# Mutating a minibinder against a bacterial kinase-family protein

A tryptophan on a loop of the target lay among side chains from two helices of the starting design, a 65-residue, three-helix minibinder. The target was a Pseudomonadota protein from the family of adenylate kinase and related kinases. Nothing was measured in the laboratory; structures and binding outcomes alike were computed.

Target sequence: MADQPPLPEAKKRRYLVVGTSGAGKSTFAQALAAKLGARYIELDAFYWGESWQAVPHSQFESAVREASHGPCWVADGNYSAVRELLWSRATDVIWLNYGRATVFSRVFWRTVSRGLLRTRLSHGNRESLRMAFLSRDSILLWAYTTFEKNRHKFSQLREDPHYAHLQWHEFRQPRQARAFLLAVDEQDR

Starting binder, the first lead: MELYGISLEEYERRIESSKRYFRKQLKKFGFEPWIAAALANILSPGEQKEFVDWLARRREARRRQ

Here is the predicted structure of the unmutated complex.
Amino acid sequence: MADQPPLPEAKKRRYLVVGTSGAGKSTFAQALAAKLGARYIELDAFYWGESWQAVPHSQFESAVREASHGPCWVADGNYSAVRELLWSRATDVIWLNYGRATVFSRVFWRTVSRGLLRTRLSHGNRESLRMAFLSRDSILLWAYTTFEKNRHKFSQLREDPHYAHLQWHEFRQPRQARAFLLAVDEQDR
Amino acid sequence: MELYGISLEEYERRIESSKRYFRKQLKKFGFEPWIAAALANILSPGEQKEFVDWLARRREARRRQ
Repeated sequence: MADQPPLPEAKKRRYLVVGTSGAGKSTFAQALAAKLGARYIELDAFYWGESWQAVPHSQFESAVREASHGPCWVADGNYSAVRELLWSRATDVIWLNYGRATVFSRVFWRTVSRGLLRTRLSHGNRESLRMAFLSRDSILLWAYTTFEKNRHKFSQLREDPHYAHLQWHEFRQPRQARAFLLAVDEQDR
Repeated sequence: MELYGISLEEYERRIESSKRYFRKQLKKFGFEPWIAAALANILSPGEQKEFVDWLARRREARRRQ
């Protein structure tokens, strides 16, 4: 026990990766955990049962408490039910603050381009597309509303003195996240 | 990769089950299956539920008007 060298500074970090799923949050978090040799904590894996039934709170809290014990991990997700537990143990927050509209715009464009290259859309299909993307029930409106709410929430959490121990890394473009991963790899050499 | 508390196989089953349920729910709101499938591949299970709940609340609000 006494003969082991101390962990490198980069490997004594406990990262919270927050942001939208469409921003590549899970891909980034998994890549970071792999580069650090760290435990990857996927909160969705502990929280949801069949048909979106949340597991009992005590079961979720107990699983997260056990998973987040240790000097080095990467947690993917943000559930208020375990925020105090998880955020008090963390050292860093990585905020993927990309526009969710960017991801949905690429999916939307690919979908529309494919539809334009196939046979004509039926009336029902046109109405469904209008509802999905142009209505008051649209995924775009939901995404915009959710994006602004989450941006406001994380801005407030960043300013919260209770979590002042956290080092924040806000990436507004995917290339910044990729550059971060490269820097971690070089530090571990 | 190791998922603490469940196997990767079980995690994948839960993800696929969530996607199937999401597609079924969106069909009730009039979404075409290929649109619902595309959205299911972008959204996490939590986001899938949040979107469906948001849709339900908006339809309930319109019925009360």

## Trial 1: Y21R

Tyr21, in binder helix 1, rested against target Ser51 and Trp52. With arginine there, predicted binding was essentially unchanged, and the mutation was set aside. Arg21 kept both contacts and added a hydrogen bond to Ser51, suggesting that an aromatic ring was dispensable here.

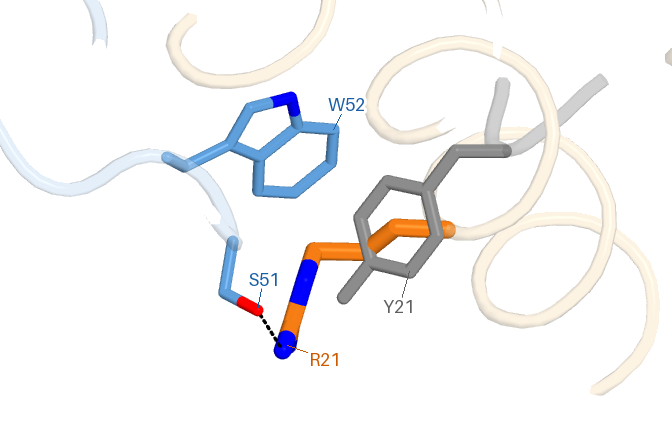
Y21R beside target Ser51 and Trp52, with the old side chain gray, the new one orange and target residues blue. Each close-up shows one of several predicted models, with close polar atoms joined by dashes; the description keeps to bonds found in a majority of the models.

## Trial 2: S18N and P45A

Binder Ser18, in helix 1, hydrogen-bonded to target Trp52, while Pro45, in helix 3, touched target Asp44. The double mutant was a better predicted binder and became the current lead. Asn18 hydrogen-bonded to the backbone of target Gly49, Ser51 and Trp52, and Ala45 met target Trp48. An amide, which both donates and accepts hydrogen bonds, plausibly suited this loop, although neither mutation was tested alone.

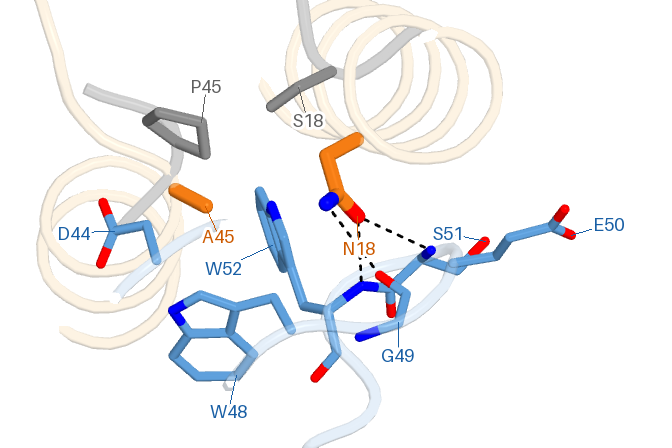
S18N and P45A with target Asp44 and the Trp48–Trp52 loop.

## Trial 3: F22M and I42E

The binder's Phe22 (helix 1) lay against target Trp52, and its Ile42 (helix 2) against target Val107 and Arg110. Replacing both gave a better predicted binder, which was carried forward. Met22 stayed on Trp52, whereas the new glutamate only grazed Arg110. Contacts with target Thr111 and Ser21 disappeared elsewhere, leaving the improvement unexplained.

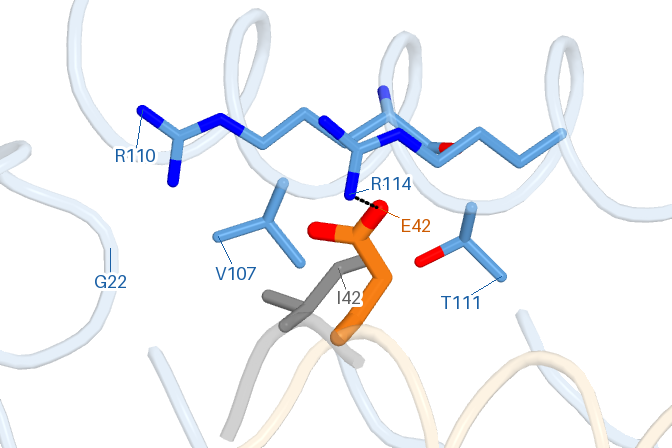
I42E near target Val107, Arg110, Thr111 and Arg114.

## Trial 4: W34S and W54Y

Binder Trp34, in helix 2, touched target Leu129 and hydrogen-bonded to Asn125; binder Trp54, in helix 3, met target Asp137, Leu141 and Trp142. The variant was neither a better nor a poorer predicted binder, so the current lead stood. Ser34 kept the Asn125 bond and touched target Thr119, while Tyr54 retained Asp137 and Trp142 and bonded to the backbone of target Arg136. Neither binder tryptophan seemed essential.

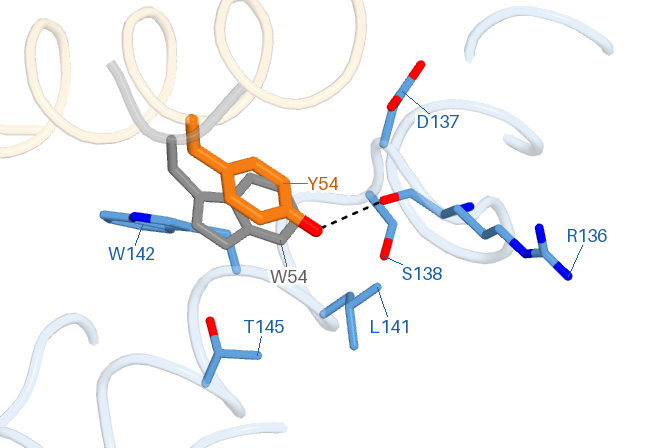
W54Y with target Arg136, Asp137, Leu141 and Trp142.

## Trial 5: L3V and F51R

Leu3, in the binder's opening loop, brushed target Phe46, and Phe51, in helix 3, sat against target Ser138, Ile139 and Trp142. This pair made a far poorer predicted binder and was discarded. The complex could not be modelled reliably, so its contacts were unknown. Placing a charge against a largely nonpolar patch was a plausible cause.

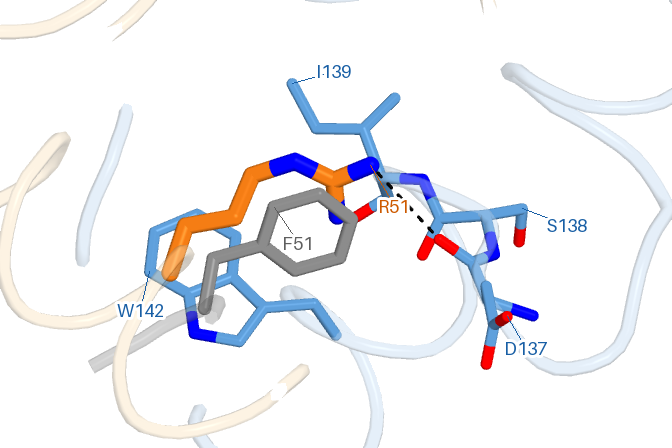
F51R with target Ser138, Ile139 and Trp142.

## Trial 6: E42D and A45N

Binder Glu42 had only a glancing contact with target Arg110, and binder Ala45 rested on target Trp48. The result was a far poorer predicted binder, and neither mutation was kept. Asp42 formed salt bridges with target Arg110 and Arg114, and Asn45 added a backbone hydrogen bond to target Asp44. Binder Arg14 and Ser17, however, lost contacts along target Trp48–Glu50. A larger residue at position 45 may have disturbed the fit to that loop.

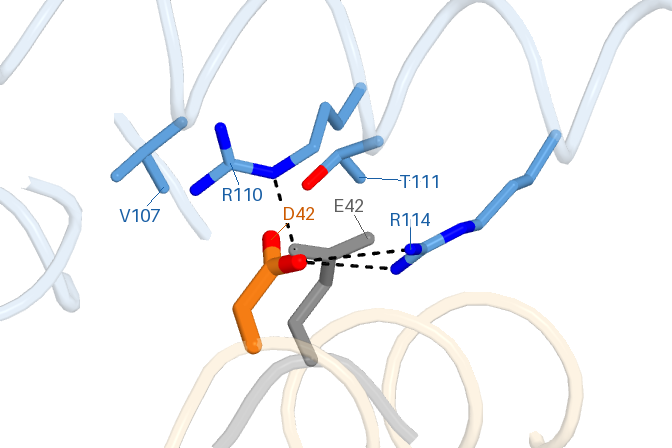
E42D beside target Arg110 and Arg114.

## Trial 7: E42M

Binder Glu42, still scarcely reaching target Arg110, was changed alone to methionine. A better predicted binder emerged and became the current lead. Met42 lay against target Val107 as well as Arg110. Despite the nearby arginines, this surface apparently favored a flexible nonpolar chain over a complementary charge.

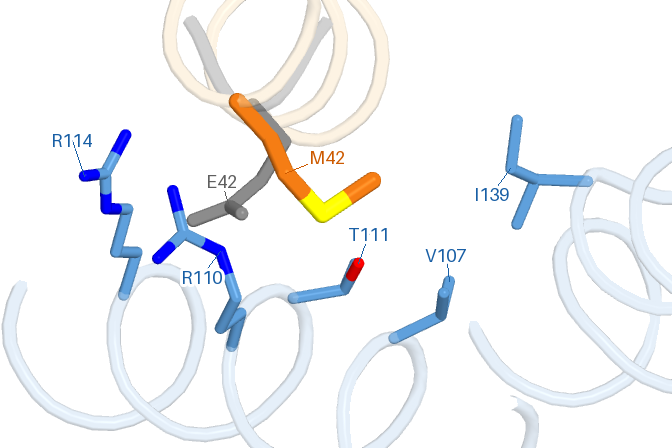
E42M with target Val107, Arg110 and Ile139.

## Trial 8: N18W

Tryptophan replaced binder Asn18, which had bonded to the backbone of target Gly49, Ser51 and Trp52. The mutant was a poorer predicted binder, so asparagine stayed. Trp18 touched target Asp44, Trp48 and Trp52 but kept only the Gly49 hydrogen bond. The extra packing probably could not repay the lost polar interactions.

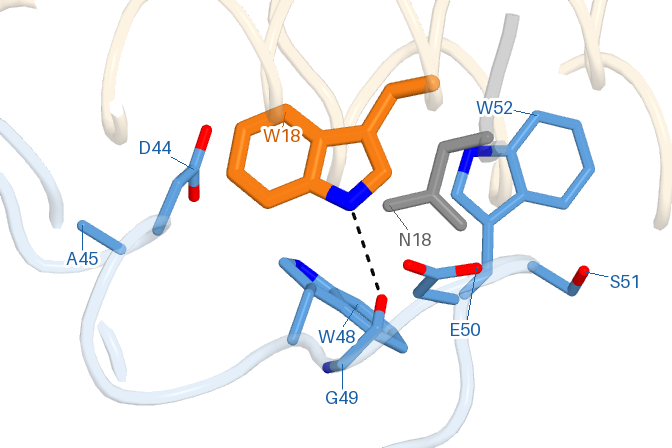
N18W with target Asp44 and the Trp48–Trp52 loop.

## Trial 9: F31N and A45F

Phe31, in the loop after binder helix 1, skimmed target Asp137, while binder Ala45 adjoined target Trp48. Together the mutations produced a far poorer predicted binder and were dropped. No dependable binding arrangement was obtained. Crowding at position 45 would be consistent with trial 6, although losing Phe31 may also have mattered.

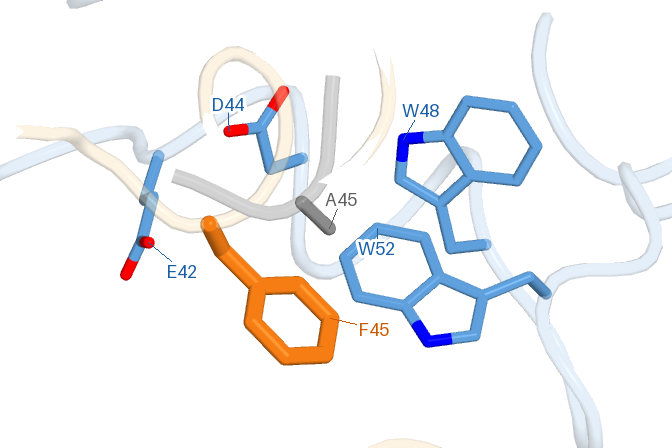
A45F among target Glu42, Asp44, Trp48 and Trp52.

## Trial 10: Y21H and W54F

Binder Tyr21 contacted target Ser51 and Trp52, and binder Trp54 contacted target Asp137, Leu141 and Trp142. The variant proved a better predicted binder and took over as the current lead. His21 kept both partners, and Phe54 retained Leu141 and Trp142. Helix 2 contacts also shifted, with binder Trp34 reaching target Leu116 and binder Ile35 reaching target Phe108. The smaller rings may have let the binder settle onto this nonpolar surface, but their contributions could not be separated.

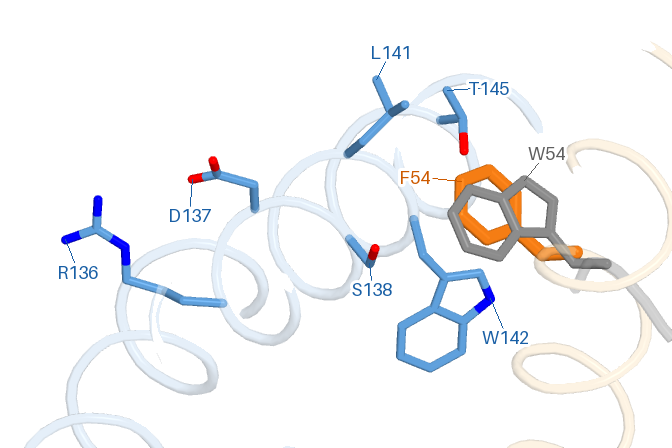
W54F beside target Asp137, Leu141 and Trp142.

## Trial 11: Y4F and W34F

Tyr4, in the binder's opening loop, touched target Arg39, Phe46 and Ala67 and bonded to the target's Tyr40 backbone; binder Trp34 met target Val112 and Leu116. The mutant was a comparable predicted binder and was not adopted. Phe4 lost the hydrogen bond but preserved the packing, and Phe34 touched target Leu116 and Thr119. The tyrosine hydroxyl appeared to contribute little.

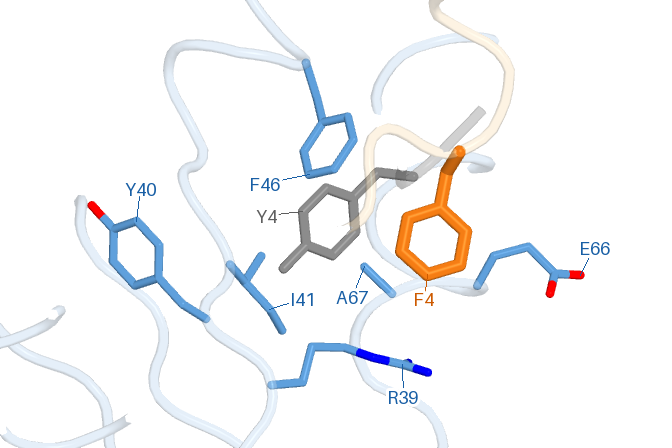
Y4F with target Arg39, Tyr40, Phe46 and Ala67.

## Trial 12: Y11R and F51E

Binder Tyr11, in helix 1, hydrogen-bonded to target Glu42 and touched Ala45 of the target; binder Phe51 covered target Ser138, Ile139 and Trp142. A far poorer predicted binder resulted, leaving the current lead in place. Arg11 formed a salt bridge with target Glu42, but Glu51 retained only Trp142. As in trial 5, a charge at position 51 probably cost nonpolar packing, though Arg11 may have shared the blame.

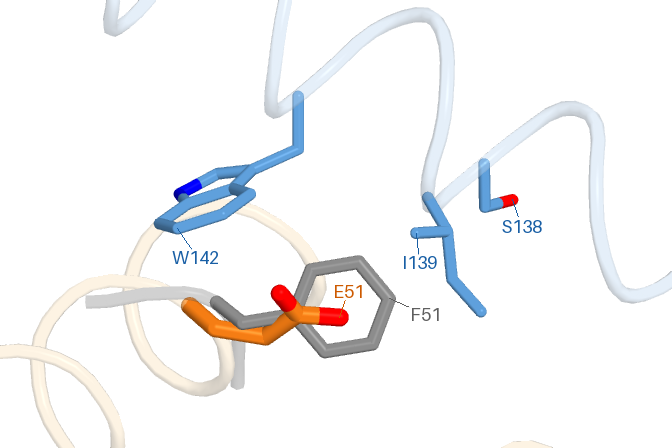
F51E with target Ser138, Ile139 and Trp142.

## Trial 13: E32F and R58L

Binder loop residue Glu32 lightly contacted target Ser128 and Met131, while Arg58, in helix 3, bonded to target Ser138 and leaned on target Leu141. Predicted binding hardly moved, and the current lead was retained. Phe32 packed more fully against its two neighbors, whereas Leu58 lost the hydrogen bond and most of the Leu141 contact. A gain and a loss may have cancelled.

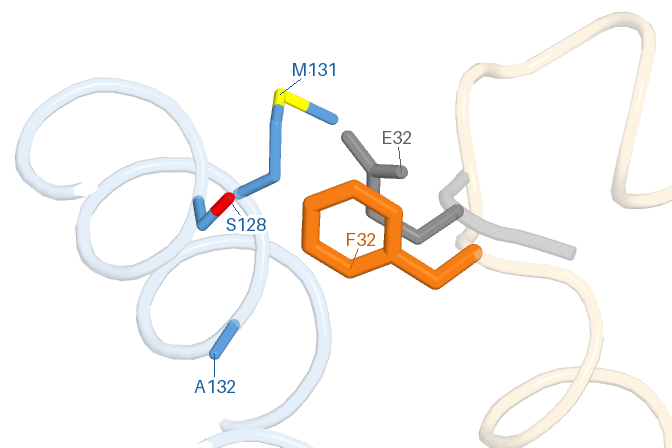
E32F near target Ser128, Met131 and Ala132.

## Trial 14: A45G and E47N

In binder helix 3, Ala45 touched target Trp48, and Glu47 touched target Ser21 and Trp142. The double mutant was rejected as a far poorer predicted binder. Its placement on the target was too uncertain to assign contacts. Glycine may have loosened the start of the helix, or the shorter Asn47 may have fallen short of its partners.

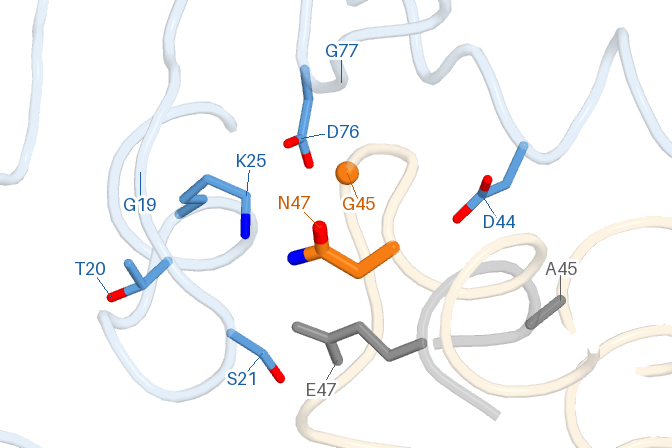
A45G and E47N with target Ser21, Lys25 and Asp44.

## Trial 15: S17T and L43F

Ser17, in binder helix 1, touched target Glu50 and hydrogen-bonded to target Ser51; Leu43, in the loop before helix 3, met target Phe104 and Trp142. These mutations yielded a far poorer predicted binder and were not retained. Thr17 lost the Ser51 bonds, Phe43 lost Phe104, and helix 2 lost contacts with target Val107 and Phe108. Either position may have lacked room for added bulk.

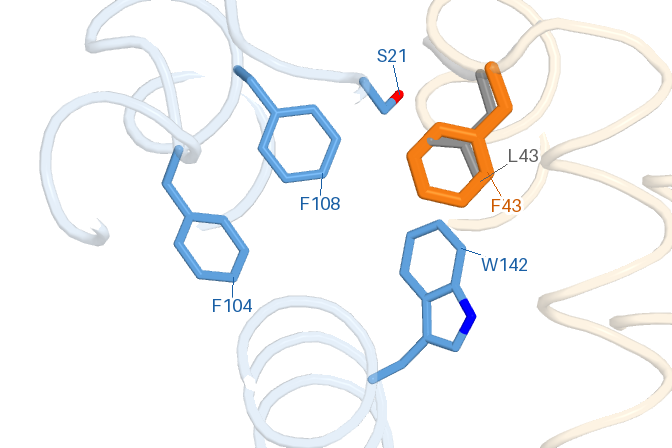
L43F among target Phe104, Phe108 and Trp142.

## Trial 16: N18I and W34Y

Binder Asn18 held the target loop's backbone, and binder Trp34 lay on target Val112 and Leu116. The current lead stayed, as the variant was a far poorer predicted binder. Ile18 merely touched target Ser51, and Tyr34 moved to target Thr111. Because position 34 had tolerated serine and phenylalanine in other pairs, losing the Asn18 hydrogen bonds was the likelier cause.

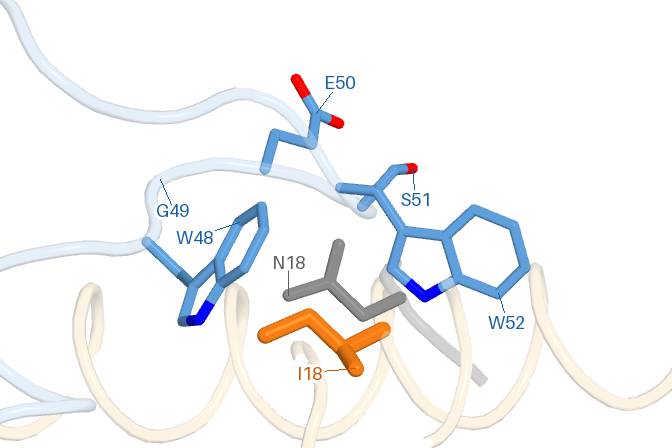
N18I beside target Gly49, Ser51 and Trp52.

## Trial 17: Y11K and M22F

The binder's Tyr11 engaged target Glu42 and Ala45, and its Met22 rested on target Trp52. This combination was a poorer predicted binder and was left behind. Lys11 made a salt bridge with target Glu42 and Phe22 still met Trp52, but binder Ser17 lost a hydrogen bond to target Ser51. Either the missing tyrosine ring or the stiffer residue at position 22 could have been responsible.

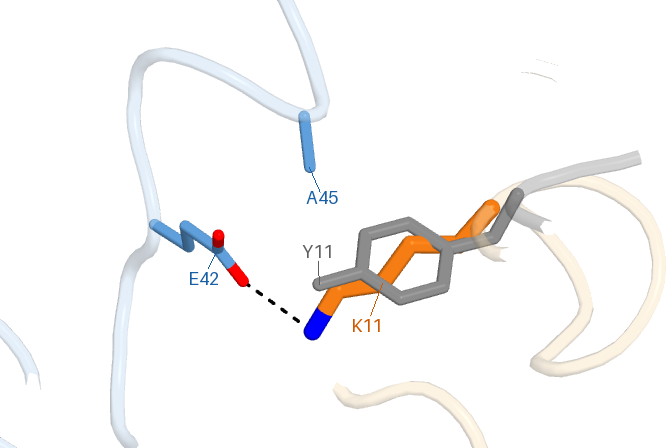
Y11K with target Glu42 and Ala45.

## The final design: S18N, Y21H, F22M, I42M, P45A and W54F

The lead from trial 10 was the best overall, a far better predicted binder than the starting design, with a confidently modelled interface.

Final sequence: MELYGISLEEYERRIESNKRHMRKQLKKFGFEPWIAAALANMLSAGEQKEFVDFLARRREARRRQ

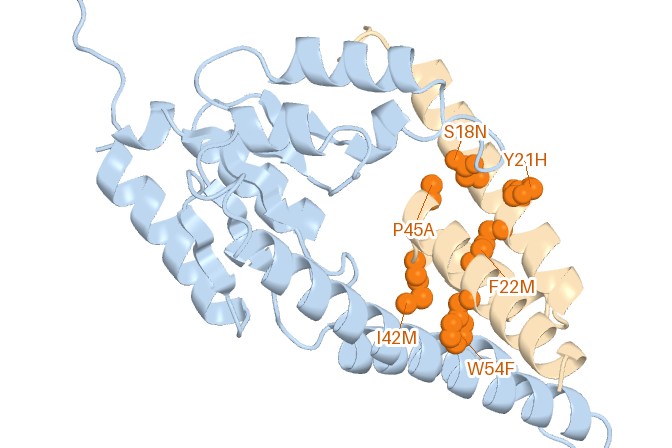
The final complex, with the target pale blue, the binder pale orange and side chains differing from the start as orange spheres.

At the target's Trp48–Trp52 loop, the predictions favored compact hydrogen-bonding side chains, especially binder Asn18 alongside Ser17. Binder His21 and Met22 flanked target Trp52, and a small, helix-forming alanine at position 45 sat against target Trp48. Nearby, binder Tyr11 offered target Glu42 both packing and a hydrogen bond.

Across target Phe104, Val107, Phe108, Ile139, Leu141 and Trp142, the predictions favored nonpolar side chains: binder Met42, Leu43, Phe51 and Phe54. They argued against large or hydrophobic replacements for Asn18 and, on evidence from paired mutations only, against charge at binder positions 11 and 51, extra bulk at 17 and 43, and replacing alanine at 45. New salt bridges were no guarantee of better predicted binding.